Side-chain swaps in a nanobody against a YncE family protein

The starting design was a nanobody that lay across several strands and neighbouring loops of its target, a YncE family protein from Sulfolobaceae, using all three CDRs and part of its framework.

Target sequence: MPNTFIKEDEDPEYDIFVSTDNVVIYLDLRWKELEYNRVKINTDGNKIYITDSINNRIIKVISLPIRIDPLTLTYKHKNGIFILQGNKLN

Starting nanobody: QVQLQESGGGLVQAGGSLRLSCAASGSISSLNFRTWYRQAPGKQREWVATMPFVGDATYASSVEGRFTLSRDNAKNTVYLQMNSLKPEDTAVYYCNLNDGEKHYWGQGTQVTVSS

Numbering runs sequentially along each chain, without an antibody scheme. All structures and binding outcomes here were computed, and none has been tested experimentally.

In CDR1, Leu31 rested on target Asn56, and Phe33 covered target Asn42, Thr43, Asp44 and Tyr49. In CDR2, Thr50 and Thr58 met target Asp44, while Phe53 lay against target Tyr49 and Ile58. In CDR3, the Asn98 backbone hydrogen-bonded to target Asn42, and Glu101 formed a salt bridge with target Lys40. Nanobody Tyr37, His103 and Trp105 gathered around target Leu71, and Trp47 leaned on target Arg67, Pro70 and Leu89. Each mutant was made from, and compared with, the best design so far, called the parent.

With Asp99→Glu/Glu101→Ala, both in CDR3, the modelled interface deteriorated sharply. Asp99 had only grazed target Asn42, while Glu101 had paired with target Lys40. Alanine cannot make that salt bridge, but the mutant could not be placed reliably, and the longer acid at 99 may equally have been responsible.

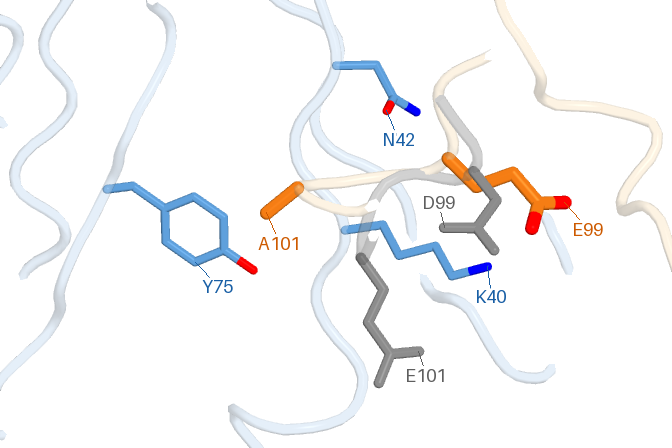
Glu101→Ala and Asp99→Glu near target Lys40, Asn42 and Tyr75, with old side chains gray, new ones orange and target residues blue. These views use one predicted model apiece and draw its polar contacts as dashes; the text counts only contacts that most of the models share.

Ala57→Pro/Glu101→Ser improved the modelled interface and became the parent. Ser101 still touched target Lys40, so the salt bridge was evidently dispensable, and nanobody Asn98 gained packing and a side-chain hydrogen bond with target Asn42. Position 57 in CDR2 had no lasting contact before or after, so any benefit from proline was presumably through loop shape.

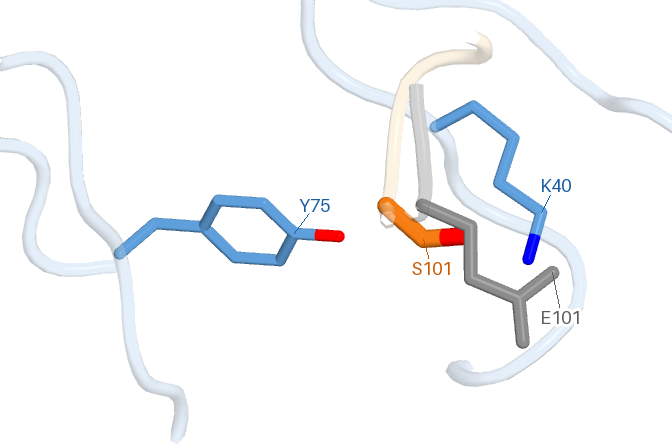
Glu101→Ser beside target Lys40 and Tyr75.

The modelled interface deteriorated with Leu31→Val/Asn98→Gln. The shorter valine kept target Asn56 but lost Thr51, and Gln98 touched target Asn42 without either of the former hydrogen bonds. The nanobody's Gly100 backbone also let go of target Tyr75. New polar contacts with target Lys40 and Asn56 apparently did not compensate.

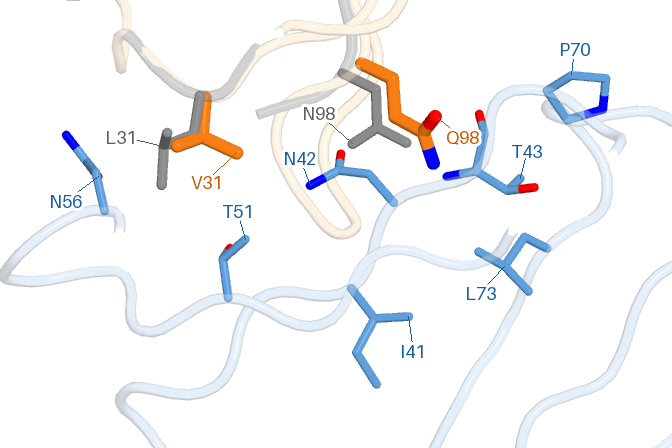
Leu31→Val and Asn98→Gln with target Asn42, Thr51 and Asn56.

In the mutant Leu31→Thr/Phe33→Tyr/Tyr59→Arg/Asp99→Tyr, the modelled interface deteriorated badly, and no dependable binding arrangement emerged. The swaps made both CDR1 packing residues more polar, altered a CDR2 residue whose backbone had bonded to target Arg67, and put a ring at the lightly engaged position 99. Their effects could not be separated.

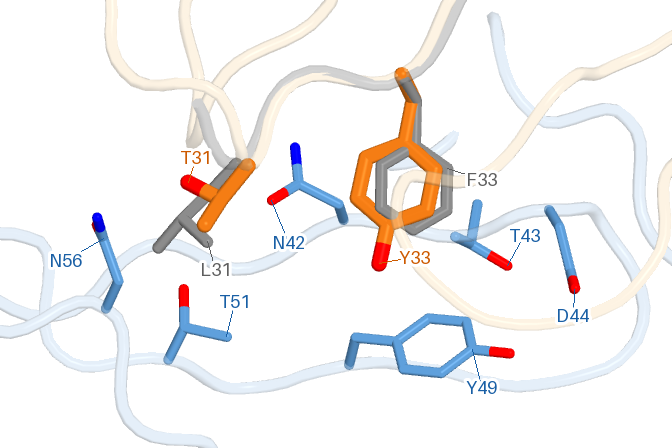
Phe33→Tyr and Leu31→Thr with target Asn42, Asp44, Tyr49 and Asn56.

Next came Thr58→Asn/Gly100→Gln, and the modelled interface improved. Gly100 had made backbone hydrogen bonds to target Ile41 and Tyr75; glutamine instead reached target Ser53 and hydrogen-bonded to target Asn56. Nanobody Ser101 picked up bonds to target Asn42 as Asn98 loosened there. Asn58 lost threonine's bond to the target Asp44 backbone, so the gain probably came from CDR3, though neither swap was tested alone. Both were carried forward.

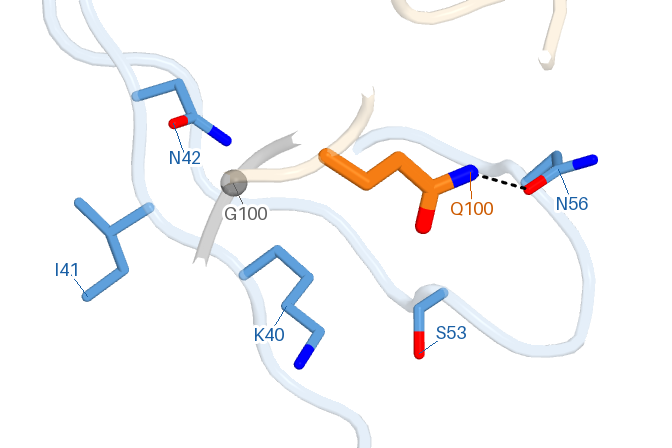
Gly100→Gln among target Lys40, Ile41, Asn42, Ser53 and Asn56.

The CDR2 swaps Pro52→Leu/Val54→Pro/Asp56→Ser/Tyr59→Ser made the modelled interface deteriorate greatly. Position 52 traded target Asp44 for Tyr49, and the unchanged nanobody Phe53 came off target Tyr49 and Ile58. Moving the proline may have reshaped the loop and unseated that ring. Ser59 preserved the backbone bond to target Arg67.

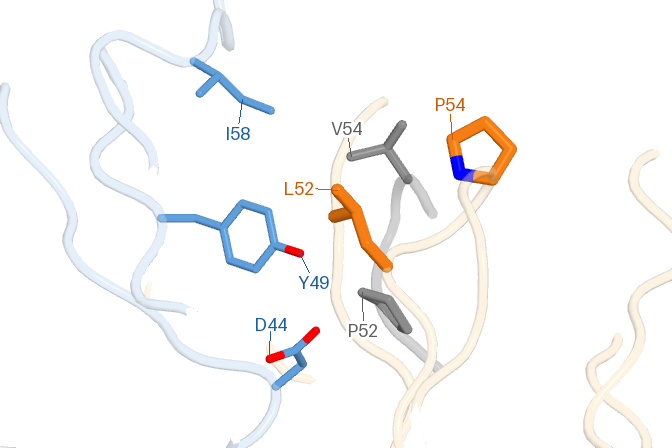
Pro52→Leu and Val54→Pro near target Asp44, Tyr49 and Ile58.

With Leu31→Val/Asn98→Lys/Gln100→Arg/Ser101→Arg, the modelled interface deteriorated severely. The three neutral CDR3 residues had been hydrogen-bonding to target Asn42 or Asn56. Long cations near target Lys40 could bring both crowding and repulsion, but the mutant's placement was too uncertain to confirm this.

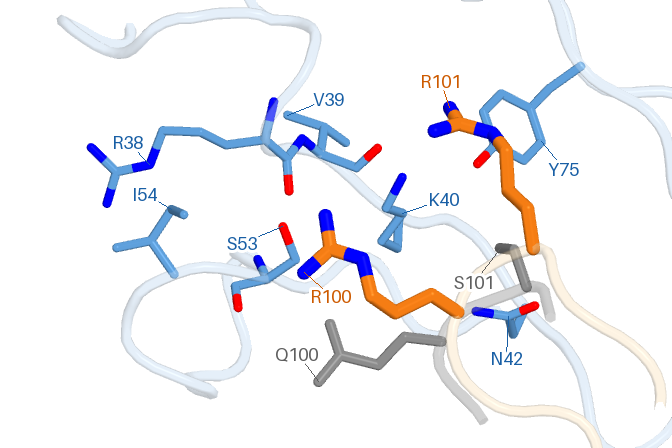
Ser101→Arg and Gln100→Arg, overlaid on the parent's pose, near target Lys40, Asn42, Ser53 and Tyr75.

A large deterioration of the modelled interface followed Leu31→Phe/Phe33→Ile. Phe31 kept leucine's partners and added a backbone bond to target Asn42, but Ile33 reached only target Asn42 and Thr43, leaving Asp44 and Tyr49. Nanobody Gln100 also lost target Ser53 and Asn56. A ring at 31 seemingly could not stand in for one at 33.

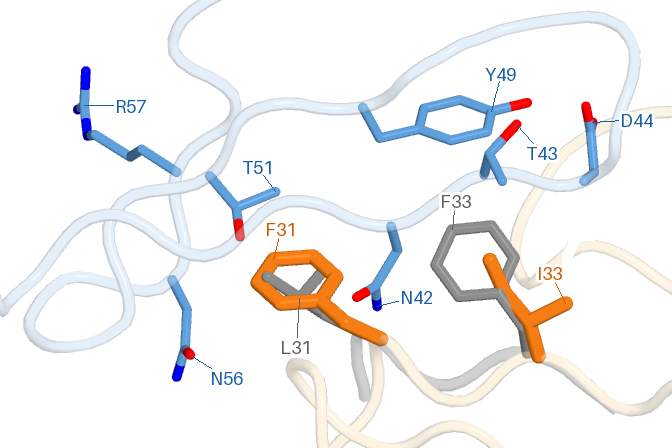
Phe33→Ile and Leu31→Phe against target Asn42, Thr43, Asp44, Tyr49 and Asn56.

Phe33→Tyr/Thr50→Ile/Phe53→Tyr/Tyr59→Val caused the modelled interface to deteriorate steeply, leaving no trustworthy docking. Both phenylalanines had lain on target Tyr49, and Thr50 against target Asp44. Burying new hydroxyls, or pressing isoleucine against an acid, might be costly, but there were no contacts to check this against.

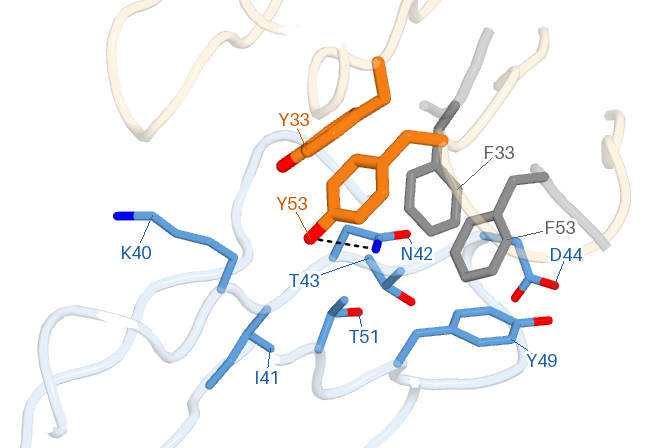
Phe33→Tyr and Phe53→Tyr with target Asn42, Asp44, Tyr49 and Thr51.

For Phe33→Asn/Thr50→His, the modelled interface deteriorated heavily. Both parent residues had touched target Asp44, and the mutant found no convincing seat. A small amide probably could not cover the phenyl ring's patch, and histidine may have been too bulky at 50.

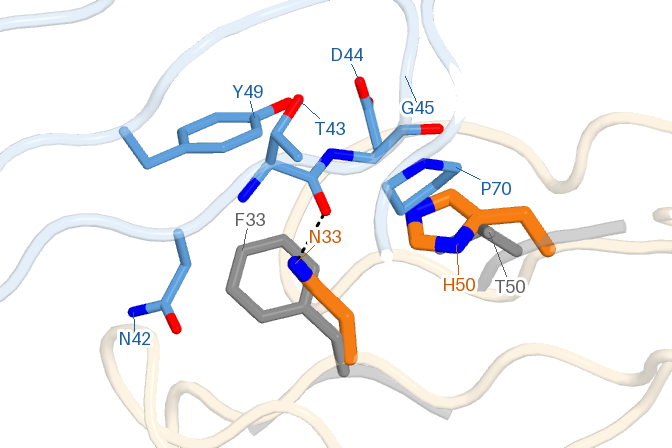
Phe33→Asn and Thr50→His near target Asn42, Thr43, Asp44 and Tyr49.

The CDR1 pair Leu31→Gln/Phe33→Asp made the modelled interface deteriorate drastically. Hydrophobic side chains that had covered the target from Asp44 across to Asn56 became polar, and Asp33 would have faced that like-charged acid. This is chemical inference, since the mutant's orientation was unresolved.

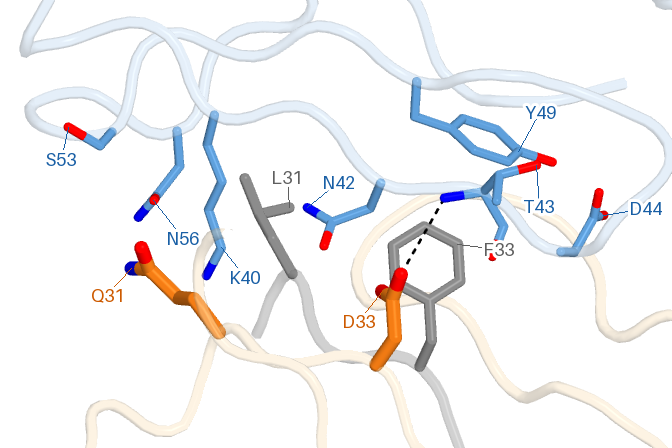
Phe33→Asp and Leu31→Gln with target Asn42, Asp44, Tyr49 and Asn56.

With Gln100→Asp/Ser101→Glu, the modelled interface deteriorated. Glu101 lay against target Lys40 and Tyr75, hydrogen-bonding to that tyrosine and the target Ile41 backbone, but serine's bonds to target Asn42 were gone. The shorter Asp100 only brushed the target and lost the bond to its Asn56. The losses apparently outweighed the gains.

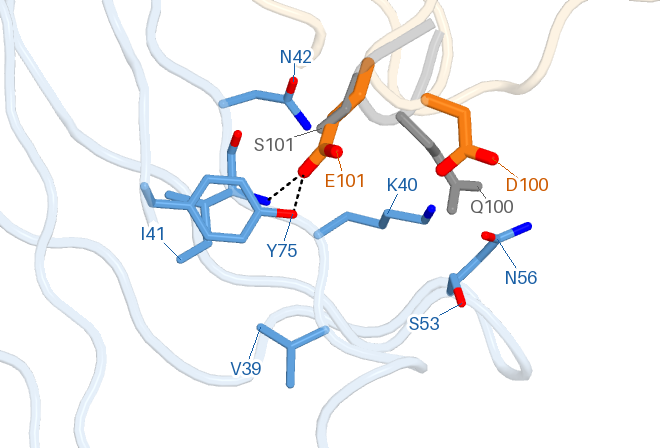
Ser101→Glu and Gln100→Asp among target Lys40, Ile41, Asn42, Asn56 and Tyr75.

Asn58→Thr/Ser101→Thr brought a sharp deterioration of the modelled interface, with no reliable placement. Asn58 had scarcely touched the target, whereas Ser101 had bonded to target Asn42. Earlier parents had accommodated Thr58, so suspicion fell on the branched side chain at 101, but the contacts did not explain so large an effect.

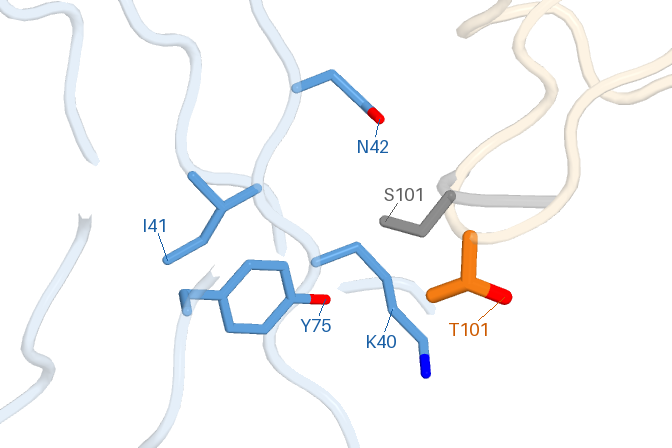
Ser101→Thr beside target Lys40, Ile41, Asn42 and Tyr75.

In Phe33→Leu/Asn58→Glu, the modelled interface deteriorated greatly. Leu33 merely skimmed the ring's former patch and lost target Tyr49. Glu58 gained a hydrogen bond to target Asn46 and a salt bridge with target Arg67, but sat close to the negative charge of target Asp44. Lost packing and repulsion may both have counted.

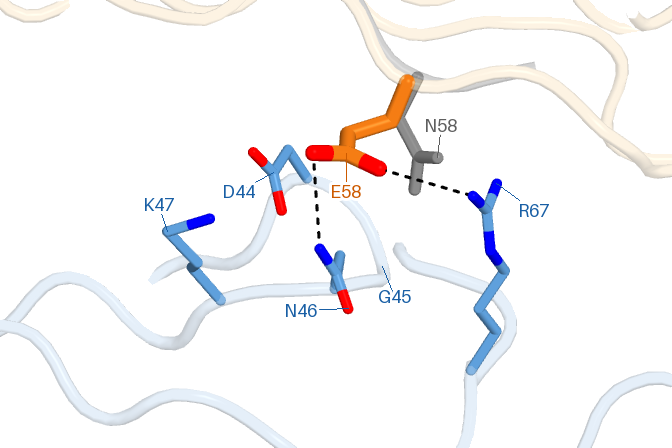
Asn58→Glu among target Asp44, Asn46 and Arg67.

When Phe33→Ile/Asn58→Gln was tried, the modelled interface deteriorated badly. The neutral Gln58 hydrogen-bonded to target Arg67, but Ile33 missed target Asn42, as did the former bond from nanobody Asn98, and Trp47 left target Pro70. Again an aliphatic side chain seemed unable to span what phenylalanine had covered.

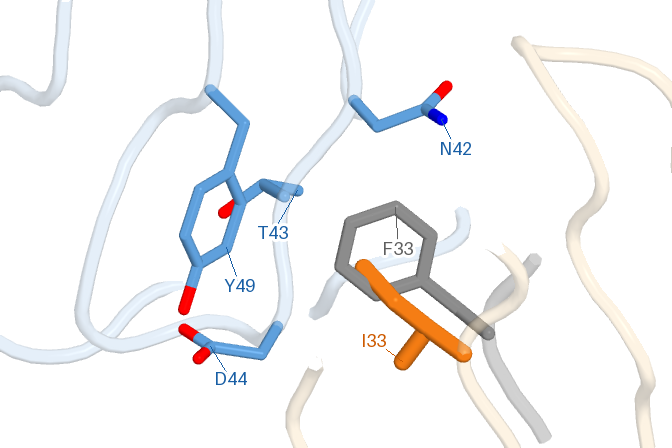
Phe33→Ile against target Asn42, Thr43, Asp44 and Tyr49.

Thr50→Arg/Phe53→Lys/Asn58→Gln/Gln100→Ser led the modelled interface to deteriorate severely, without a settled binding mode. Arginine may have been too large at 50 despite the opposite charge of target Asp44. Lysine removed the ring that had lain on target Tyr49 and Ile58, and Ser100 was probably too short to reach target Asn56.

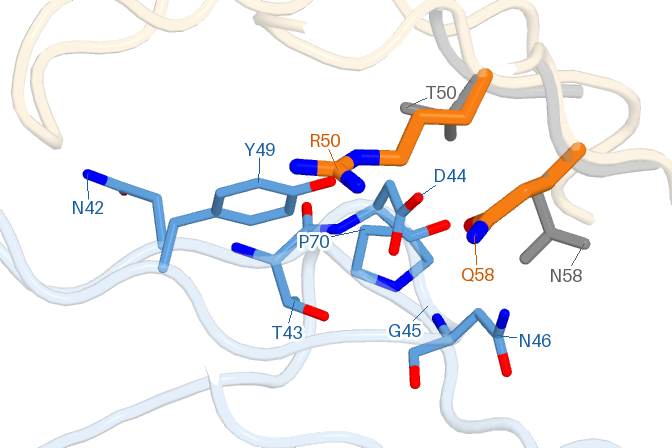
Asn58→Gln and Thr50→Arg, overlaid on the parent's pose, near target Asp44, Asn46 and Tyr49.

With Asp56→Ser/Asn58→Val/Ser101→Glu/Lys102→Thr, the modelled interface improved, and this mutant became the parent. Val58 settled against target Asp44, Asn46 and Arg67, which asparagine had only grazed. Glu101 engaged target Lys40, Ile41 and Tyr75 as it had beside Asp100, but now kept its backbone bond to target Asn42. Nanobody Gln100 held target Asn56 and added Lys40, which may explain the different result. Ser56 and Thr102 made no persistent contact, and no swap was isolated.

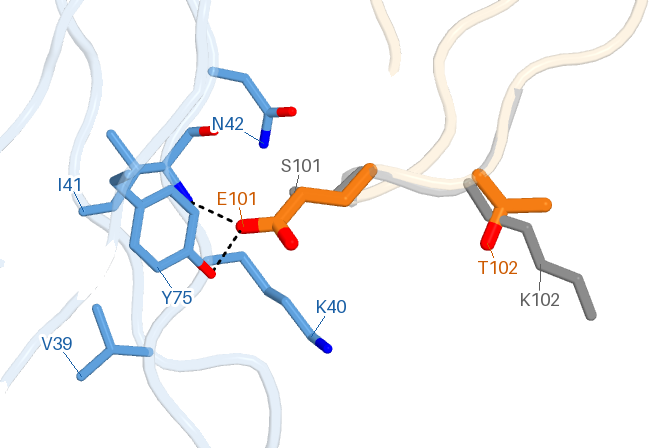
Ser101→Glu and Lys102→Thr near target Lys40, Ile41, Asn42 and Tyr75.

After Pro52→Arg/Glu101→Leu, the modelled interface deteriorated sharply. Arg52 still touched target Asp44, and Leu101 lay against target Ile41, Asn42, Leu73 and Tyr75, but glutamate's hydrogen bonds were gone. The nanobody shifted, taking Leu31 off target Thr51 and Asn56, and Trp47 off target Pro70. Either swap could have driven the movement.

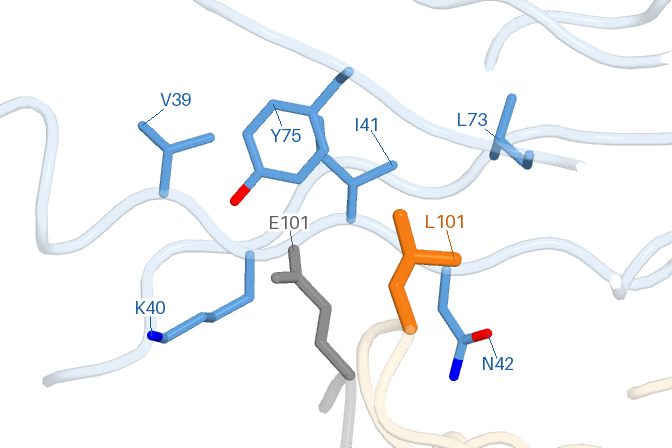
Glu101→Leu among target Ile41, Asn42, Leu73 and Tyr75.

The best design overall therefore carried Asp56→Ser/Ala57→Pro/Thr58→Val/Gly100→Gln/Lys102→Thr, with position 101 back at its original glutamate. Its modelled interface was confidently predicted and had improved greatly over the start.

Final nanobody: QVQLQESGGGLVQAGGSLRLSCAASGSISSLNFRTWYRQAPGKQREWVATMPFVGSPVYASSVEGRFTLSRDNAKNTVYLQMNSLKPEDTAVYYCNLNDQETHYWGQGTQVTVSS

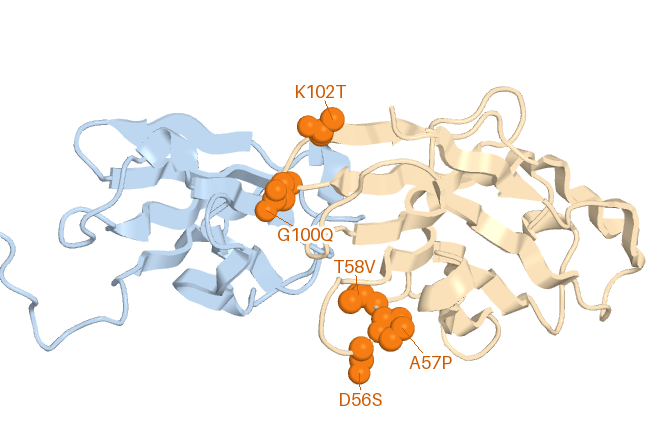
The final complex, with the target pale blue, the nanobody pale orange and side chains that differ from the start as orange spheres.

The predictions favor a binder with phenylalanine at 33 spanning target Asn42, Thr43, Asp44 and Tyr49, flanked by Leu31 on target Thr51 and Asn56 and by Phe53 on target Tyr49 and Ile58. Every mutant that replaced Phe33 fared far worse, although each carried other swaps. Around target Asp44 they favor compact, uncharged residues, here Thr50, Pro52 and Val58. In CDR3 they favor hydrogen bonders of suitable reach: Asn98 for target Asn42, Gln100 for target Asn56 and, alongside that glutamine, Glu101 for target Tyr75 and the Ile41 backbone. Framework Tyr37, Arg45, Trp47 and Trp105 covered the patch around target Pro70 and Leu71, and framework Glu64 paired with target Arg67, but none was varied.

The changes to avoid, judging from these combined swaps, are aliphatic or polar replacements at 33, bulky residues at 50 or 52, anything that unseats Phe53, and a cluster of positive charges in CDR3. Asp99 is also best kept, since both mutants that changed it fared far worse despite its slight contact. New contacts elsewhere seldom helped the modelled interface when the central packing or the CDR3 hydrogen bonds were given up.